The target is a carboxymuconolactone decarboxylase family protein from the Terrabacteria group.

Target sequence: MSRGAAPVRQLPGTADEIRARVPAVLEAYEFTRDNVLRRGVVDQDLKELCFRFLAGDPATRDVAVRTERERAALEWAEAIAYDSDRAGDALWSRLHLLFSESELVDLGCAIGFELGYQHWRRTIGLAPRDD

Starting minibinder: MSELKRRLAEAYREESEAGKSAEEIIRALVEVVKEYARENGKSLFELYIEAEAKGILYIPEVAAAFVQAARELEEES

Structure prediction before any mutation:
């Protein structure tokens, strides 16, 4: 049976335990976490909202409970995740109205890295985020 | 290679070969970003767009430098 069922590719453990199999990988993740995902000018609650959205949390799509800043940030996260061409002139105008340029730099970096980490986690059978 | 990318890579290499800490590396990269912005009459956001287009923001130390530069500009305003 040269074509028997392939072994399950999910590695046991948390994302950090799996990263730690190559210590430099864990160190690189921790560096990004501490300097980009959890540090900056944009309030952490807004960053965390965007991260939950990227993870597919349906509560993040209830626009009735969101401020204008939150709605614009989520729209930008959606454009980054699905198609950068969705970030057209109307969205950029709102972003510049609601955020400083420094805030946009901070938020954009954070969304980009988080998206990549969540995709990686999904490919190895883990949830996109820890709760 | 863009001039910004080259200068960031040079600073990273010099600090890393000197055995500097992550914080010292970030510091050096922040100075490159600020100096480049000043020399070229660009805002930090314009440099962020250029860095994204050139694919260097996936490098954690570069992204950290942009975030730190953003923090410093907010403190100055």
């Amino acid at each position: 049976m040269s074509r028997g069922a392939a072994p399950v590719r999910q590695l046991p453990g948390t994302a950090d335990e799996i990263r730690a199999r190559v210590p430099a990988v864990l160190e690189a993740y921790e560096f990004t976490r501490d300097n980009v995902l959890r540090r900056g000018v944009v309030d952490q609650d807004l960053k965390e909202l965007c991260f939950r959205f990227l993870a597919g949390d349906p509560a993040t799509r209830d626009v009735a409970v969101r401020t204008e800043r939150e709605r614009a940030a989520l729209e930008w996260a959606e454009a980054i995740a699905y198609d950068s061409d969705r970030a057209g002139d109307a969205l950029w105008s709102r972003l510049h109205l609601l955020f400083s340029e420094s805030e946009l730099v901070d938020l954009g970096c954070a969304i980009g890295f988080e998206l990549g980490y969540q995709h990686w986690r999904r490919t190895i059978g883990l949830a996109p985020r820890d709760d | 290679m863009s001039e910004l990318k080259r200068r960031l890579a040079e600073a990273y290499r010099e600090e890393s070969e000197a055995g500097k800490s992550a914080e010292e590396i970030i510091r050096a990269l922040v100075e490159v970003v600020k100096e480049y912005a000043r020399e070229n009459g660009k805002s930090l956001f314009e440099l962020y767009i250029e860095a994204e287009a050139k694919g260097i923001l996936y490098i954690p130390e570069v992204a950290a430098a942009f975030v730190q530069a953003a923090r410093e500009l907010e403190e100055e305003s």

All structures and effects described here come from computational prediction, not from measurement.

## Trial 1: R71I

R71I improves the modelled interface. In the binder's fourth helix, R71 lies against the target loop of R39, G40 and V41, bringing its positive charge close to that of R39. Isoleucine covers the same residues without the repulsion, which probably explains the gain, even though binder A64 loses touch with target N35. This becomes the working design.

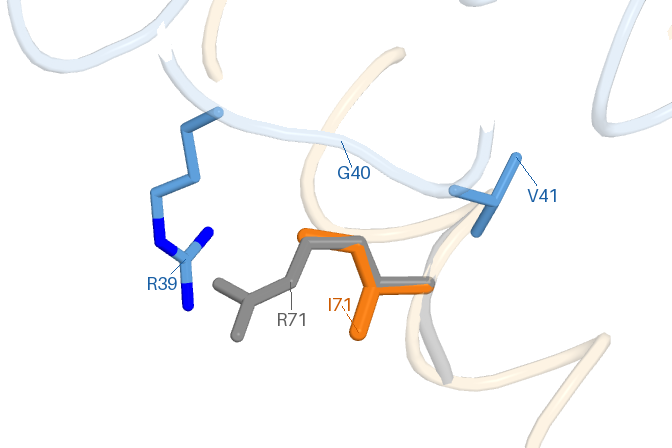
R71I beside target R39, G40 and V41, with the old side chain gray, the new one orange and target residues blue. Only one of the repeated predictions is pictured each time, with dashes for its possible hydrogen bonds; the description keeps to bonds found in a majority of the models.

## Trial 2: A22N and L73E

Together, A22N and L73E are predicted to strengthen binding. Position 22, in the second helix, rests on target F31 either way. In the fourth helix, L73 only grazes target S102, whereas glutamate hydrogen-bonds to it. Binder I26 also gains target N35, while the binder's S43 and L44 lose their hold on target E101 and V105, respectively. The new bond is a plausible cause, but neither edit is tested alone. Both join the working design.

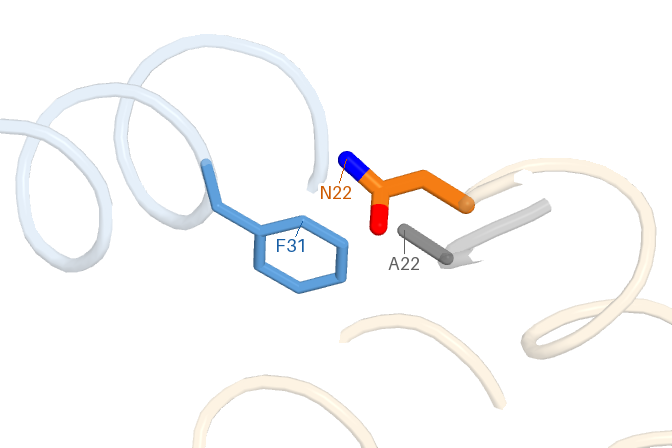
A22N with target F31.

## Trial 3: K42M and F45L

K42M with F45L is predicted to be harmless, but no better. Binder loop position 42 has no steady target contact either way. In the third helix, leucine keeps F45's contacts with target E101, L104 and V105 but no longer reaches W92 or H96. Binder S43 regains its hydrogen bond to target E101, perhaps compensating. Neither edit is kept.

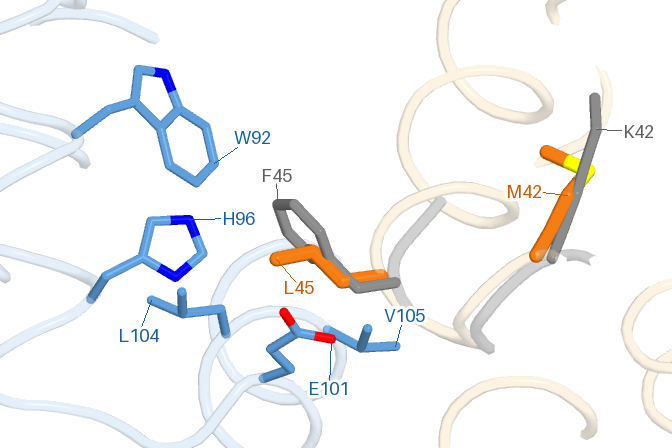
F45L and K42M, with target W92, H96, E101, L104 and V105.

## Trial 4: Y58G

Y58G leaves the modelled interface about as good as before. This binder loop position only brushes target F113, as tyrosine or glycine, so the ring seems to contribute little. The working design retains Y58.

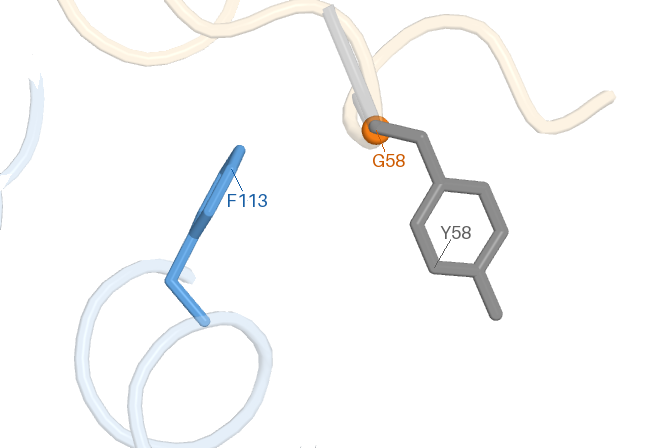
Y58G near target F113.

## Trial 5: E61V

E61V makes no real difference to predicted binding. Both side chains lie against target F31 from the fourth helix, suggesting that this contact does not depend on charge. The edit is not adopted.

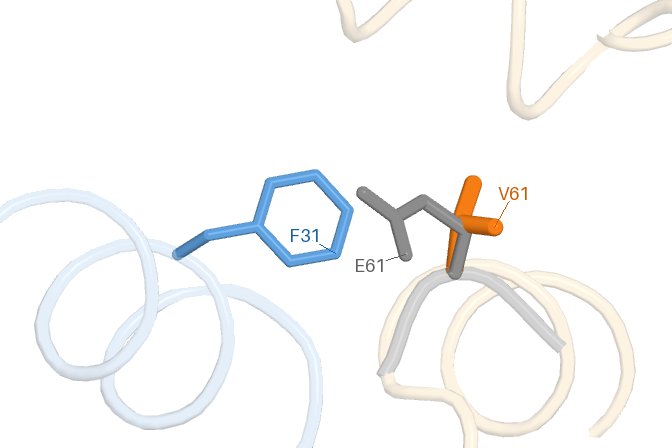
E61V with target F31.

## Trial 6: F45L and Y58G

Combining F45L and Y58G is predicted to be harmless. Leucine again gives up target W92 and H96, and position 58 stays marginal. The binder's S43 and L44 recover their contacts with target E101 and V105, while binder I26 loses target N35. A smaller hydrophobic residue appears adequate at 45, but the working design stays unchanged.

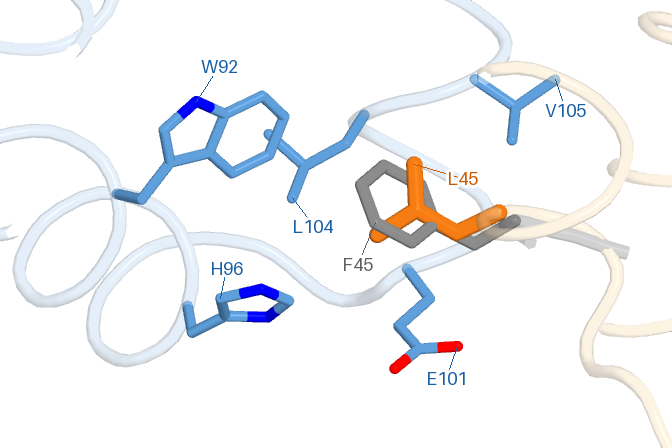
F45L with target W92, H96, E101, L104 and V105.

## Trial 7: L44W

L44W gives a much poorer predicted binder and is dropped. Like leucine, tryptophan at this third-helix position scarcely meets target V105. The losses are elsewhere: binder V67 leaves target C109, and binder E73 loses its hydrogen bond to target S102. The bulky ring may disturb how the binder's helices sit together.

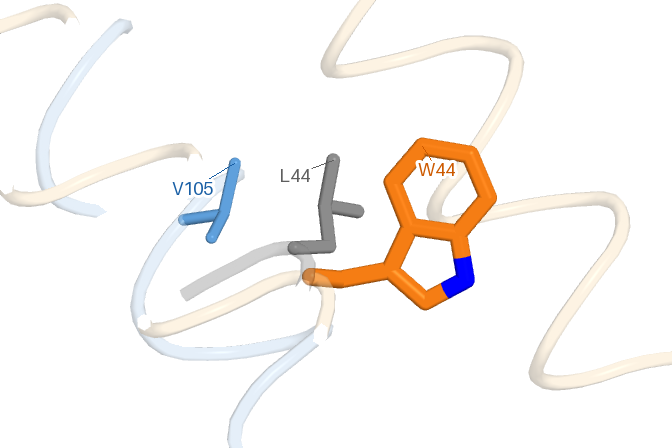
L44W near target V105.

## Trial 8: E52R and E74D

With E52R and E74D, the design is far less likely to bind, by the model, which cannot place it reliably. In the working design, third-helix E52 has no steady target contact, while fourth-helix E74 lies against target V41 and S102 and hydrogen-bonds to S100. Aspartate may be too short for that role, though the charge reversal at 52 could also matter. Both edits are discarded.

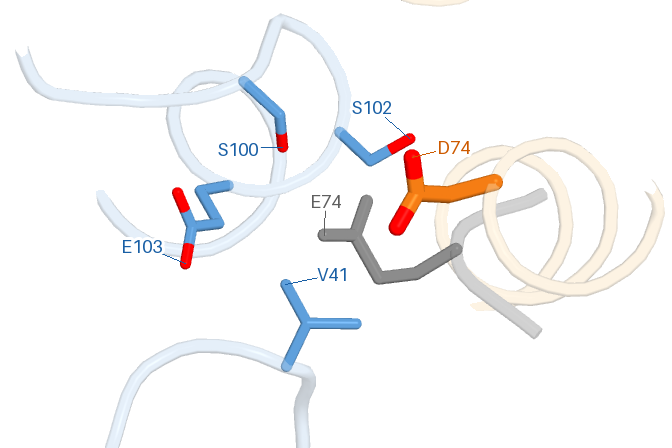
E74D overlaid on the working design's pose, with target V41, S100, S102 and E103.

## Trial 9: E73I and E74R

The modelled interface deteriorates with E73I and E74R. Isoleucine cannot hydrogen-bond to target S102, and arginine keeps only V41, losing S102 and the bond to S100. Contacts from the binder's S43 and L44 return, but its I26 and V67 lose target N35 and C109, respectively. The serines seem to suit glutamate partners, although the two edits cannot be separated. Neither is kept.

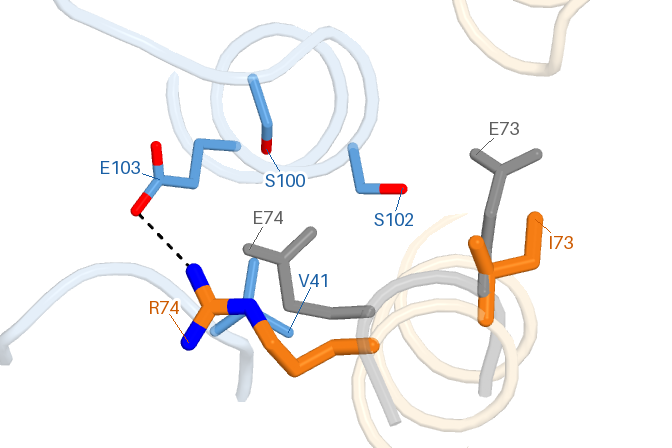
E74R and E73I, with target V41, S100, S102 and E103.

## Trial 10: N22G and A70E

N22G with A70E is predicted to be very harmful, leaving no dependable binding mode. Glycine removes the side chain that meets target F31 and may loosen the second helix. Binder A70 sits against target S102, where a glutamate could be crowded and repelled by the neighboring E101 and E103. Either edit could be responsible, and both are dropped.

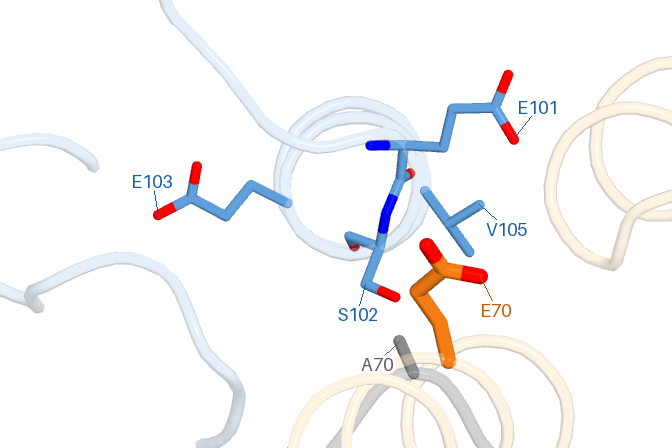
A70E overlaid on the working design's pose, with target E101, S102, E103 and V105.

## Trial 11: L57W

L57W is predicted to weaken binding. This binder loop leucine only skims target C109 and F113. Tryptophan settles against F113, while binder I26 loses target N35. These small changes do not clearly explain the decline. The working design keeps L57.

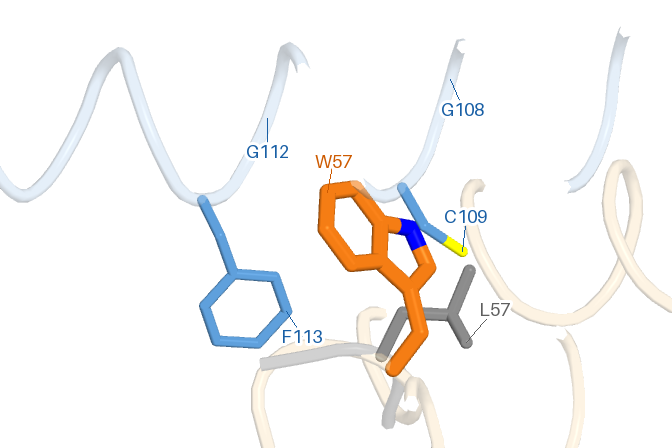
L57W with target G108, C109, G112 and F113.

## Trial 12: I26V and P60D

I26V and P60D together leave predicted binding essentially level. In the second helix, the shorter valine keeps target F31 but loses N35. In the fourth, aspartate also keeps F31, trading proline's contact with F113 for a hydrogen bond to T32. The binder's S43, L44 and L57 gain target E101, V105 and C109, respectively. Gains and losses appear to balance, and neither edit is adopted.

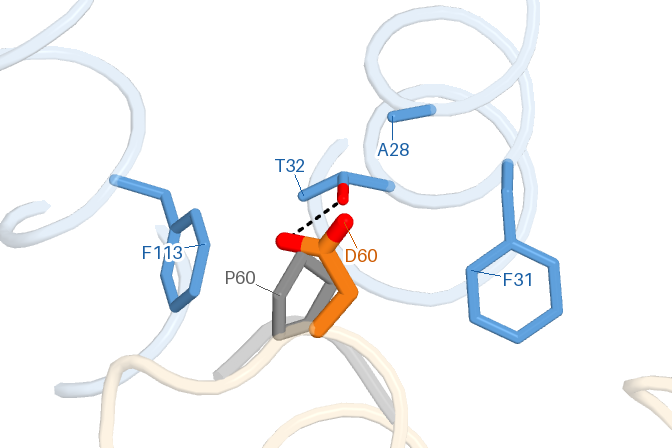
P60D with target A28, F31, T32 and F113.

## Trial 13: V67I and E74D

The modelled interface deteriorates sharply with V67I and E74D. In the fourth helix, isoleucine keeps valine's contacts with target V36 and C109. Aspartate at 74 touches only target V41, losing S102 and the hydrogen bond to S100, and binder I26 loses target N35. This fits a need for glutamate's reach at 74, but added bulk at 67 may contribute too. Both edits are discarded.

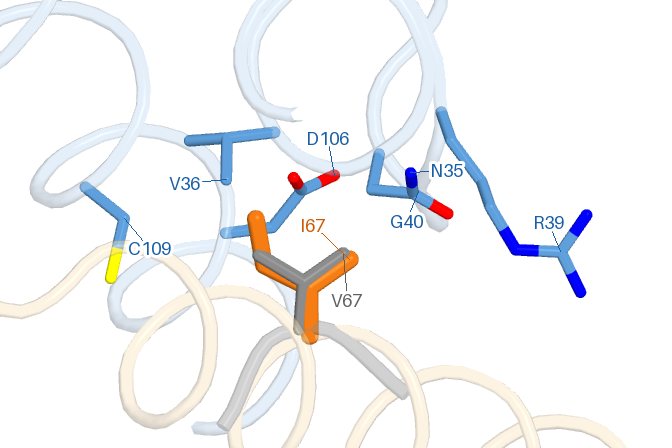
V67I with target N35, V36, R39, G40, D106 and C109.

## Trial 14: I71E

I71E makes binding far less likely, by the model, and no trustworthy pose emerges. Glutamate might seem a natural partner for target R39, but it replaces a hydrophobic side chain that also covers G40 and V41, and target D106 is nearby. Since isoleucine outperforms both arginine and glutamate, the site appears to prefer nonpolar packing to either charge. I71 stays.

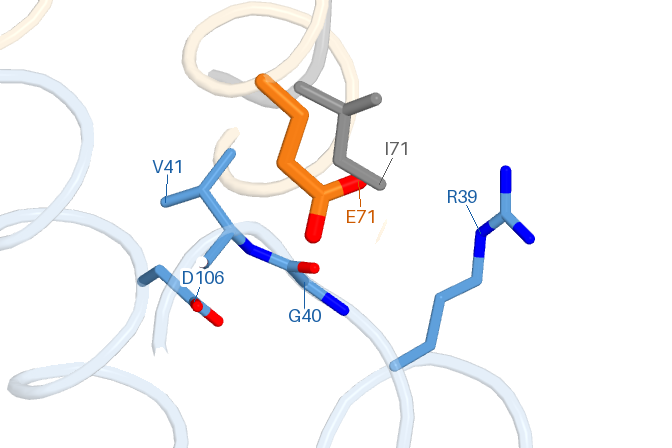
I71E overlaid on the working design's pose, with target R39, G40, V41 and D106.

## Trial 15: Q68Y

Q68Y yields a poorer predicted binder. From the fourth helix, Q68 hydrogen-bonds to target R39. Tyrosine keeps that bond, adds one to N35 and lies against both residues, while binder V67 also gains target R39. The richer contacts leave the outcome unexplained, and the edit is not kept.

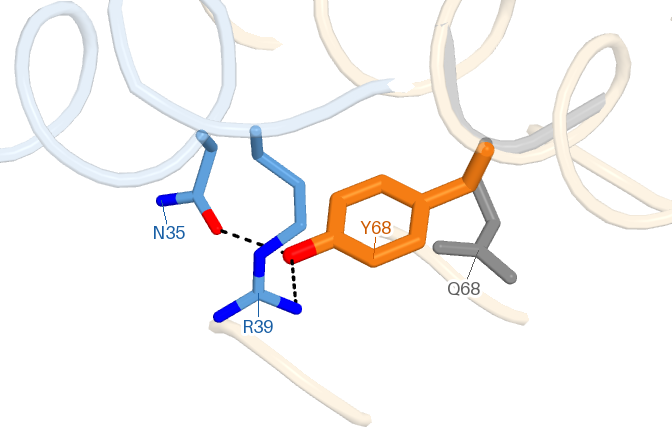
Q68Y with target N35 and R39.

## Trial 16: I59L and A70H

I59L with A70H is predicted to weaken binding greatly. Binder loop position 59 remains barely in touch with target F113. Histidine at 70 extends beyond target S102 to E101 and V105. The binder's P60, A63 and V67 gain contacts, but its Y48 loses target G108 and C109, and its I26 loses target N35. A larger residue at 70 may shift the binder, which would also fit the A70E variant, though neither is tested alone. Both edits are dropped.

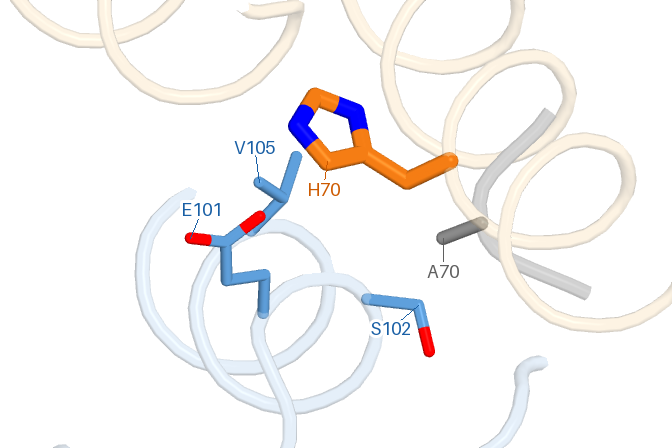
A70H with target E101, S102 and V105.

## Trial 17: V67L

V67L is predicted to be severely harmful, and the model finds no convincing placement. Binder V67 nestles against target V36 and C109. Leucine is also hydrophobic, but longer and differently branched, so the space probably fits valine closely. The V67I variant is consistent with that reading. V67 is retained.

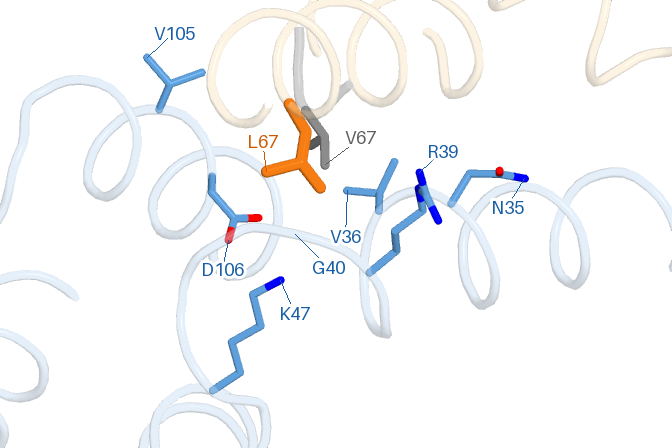
V67L overlaid on the working design's pose, with target N35, V36, R39, G40, K47, V105 and D106.

## The resulting design

The best design overall comes from trial 2 and carries A22N, R71I and L73E. It is a far better predicted binder than the start, with a confidently modelled interface.

Final sequence: MSELKRRLAEAYREESEAGKSNEEIIRALVEVVKEYARENGKSLFELYIEAEAKGILYIPEVAAAFVQAAIEEEEES

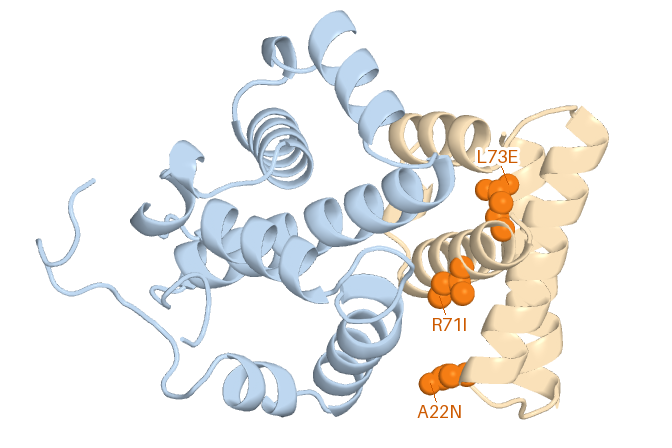
The whole final complex, with the target pale blue, the binder pale orange and side chains that differ from the start as orange spheres.

## What the target wants

The predictions favor a closely fitted fourth helix, with hydrophobic isoleucine at binder 71 against target R39, G40 and V41, and valine at 67 against V36 and C109. Glutamine at 68 is preferred to tyrosine beside target R39. They also appear to favor alanine at 70 and glutamates at 73 and 74, bonding to target S102 and S100, although that evidence comes from paired edits.

From the third helix, binder F45 and Y48 cover the target surface around V105, and leucine is tolerated at 45. The binder's contacts around target F31 and F113 seem more forgiving, accepting changes at 26, 58, 60 and 61.

The predictions argue against either charge at binder 71, larger residues at 67 and probably 70, tryptophan at 44 or 57, and probably shortening or reversing the charge of E74. Extra contacts alone do not make a better predicted binder.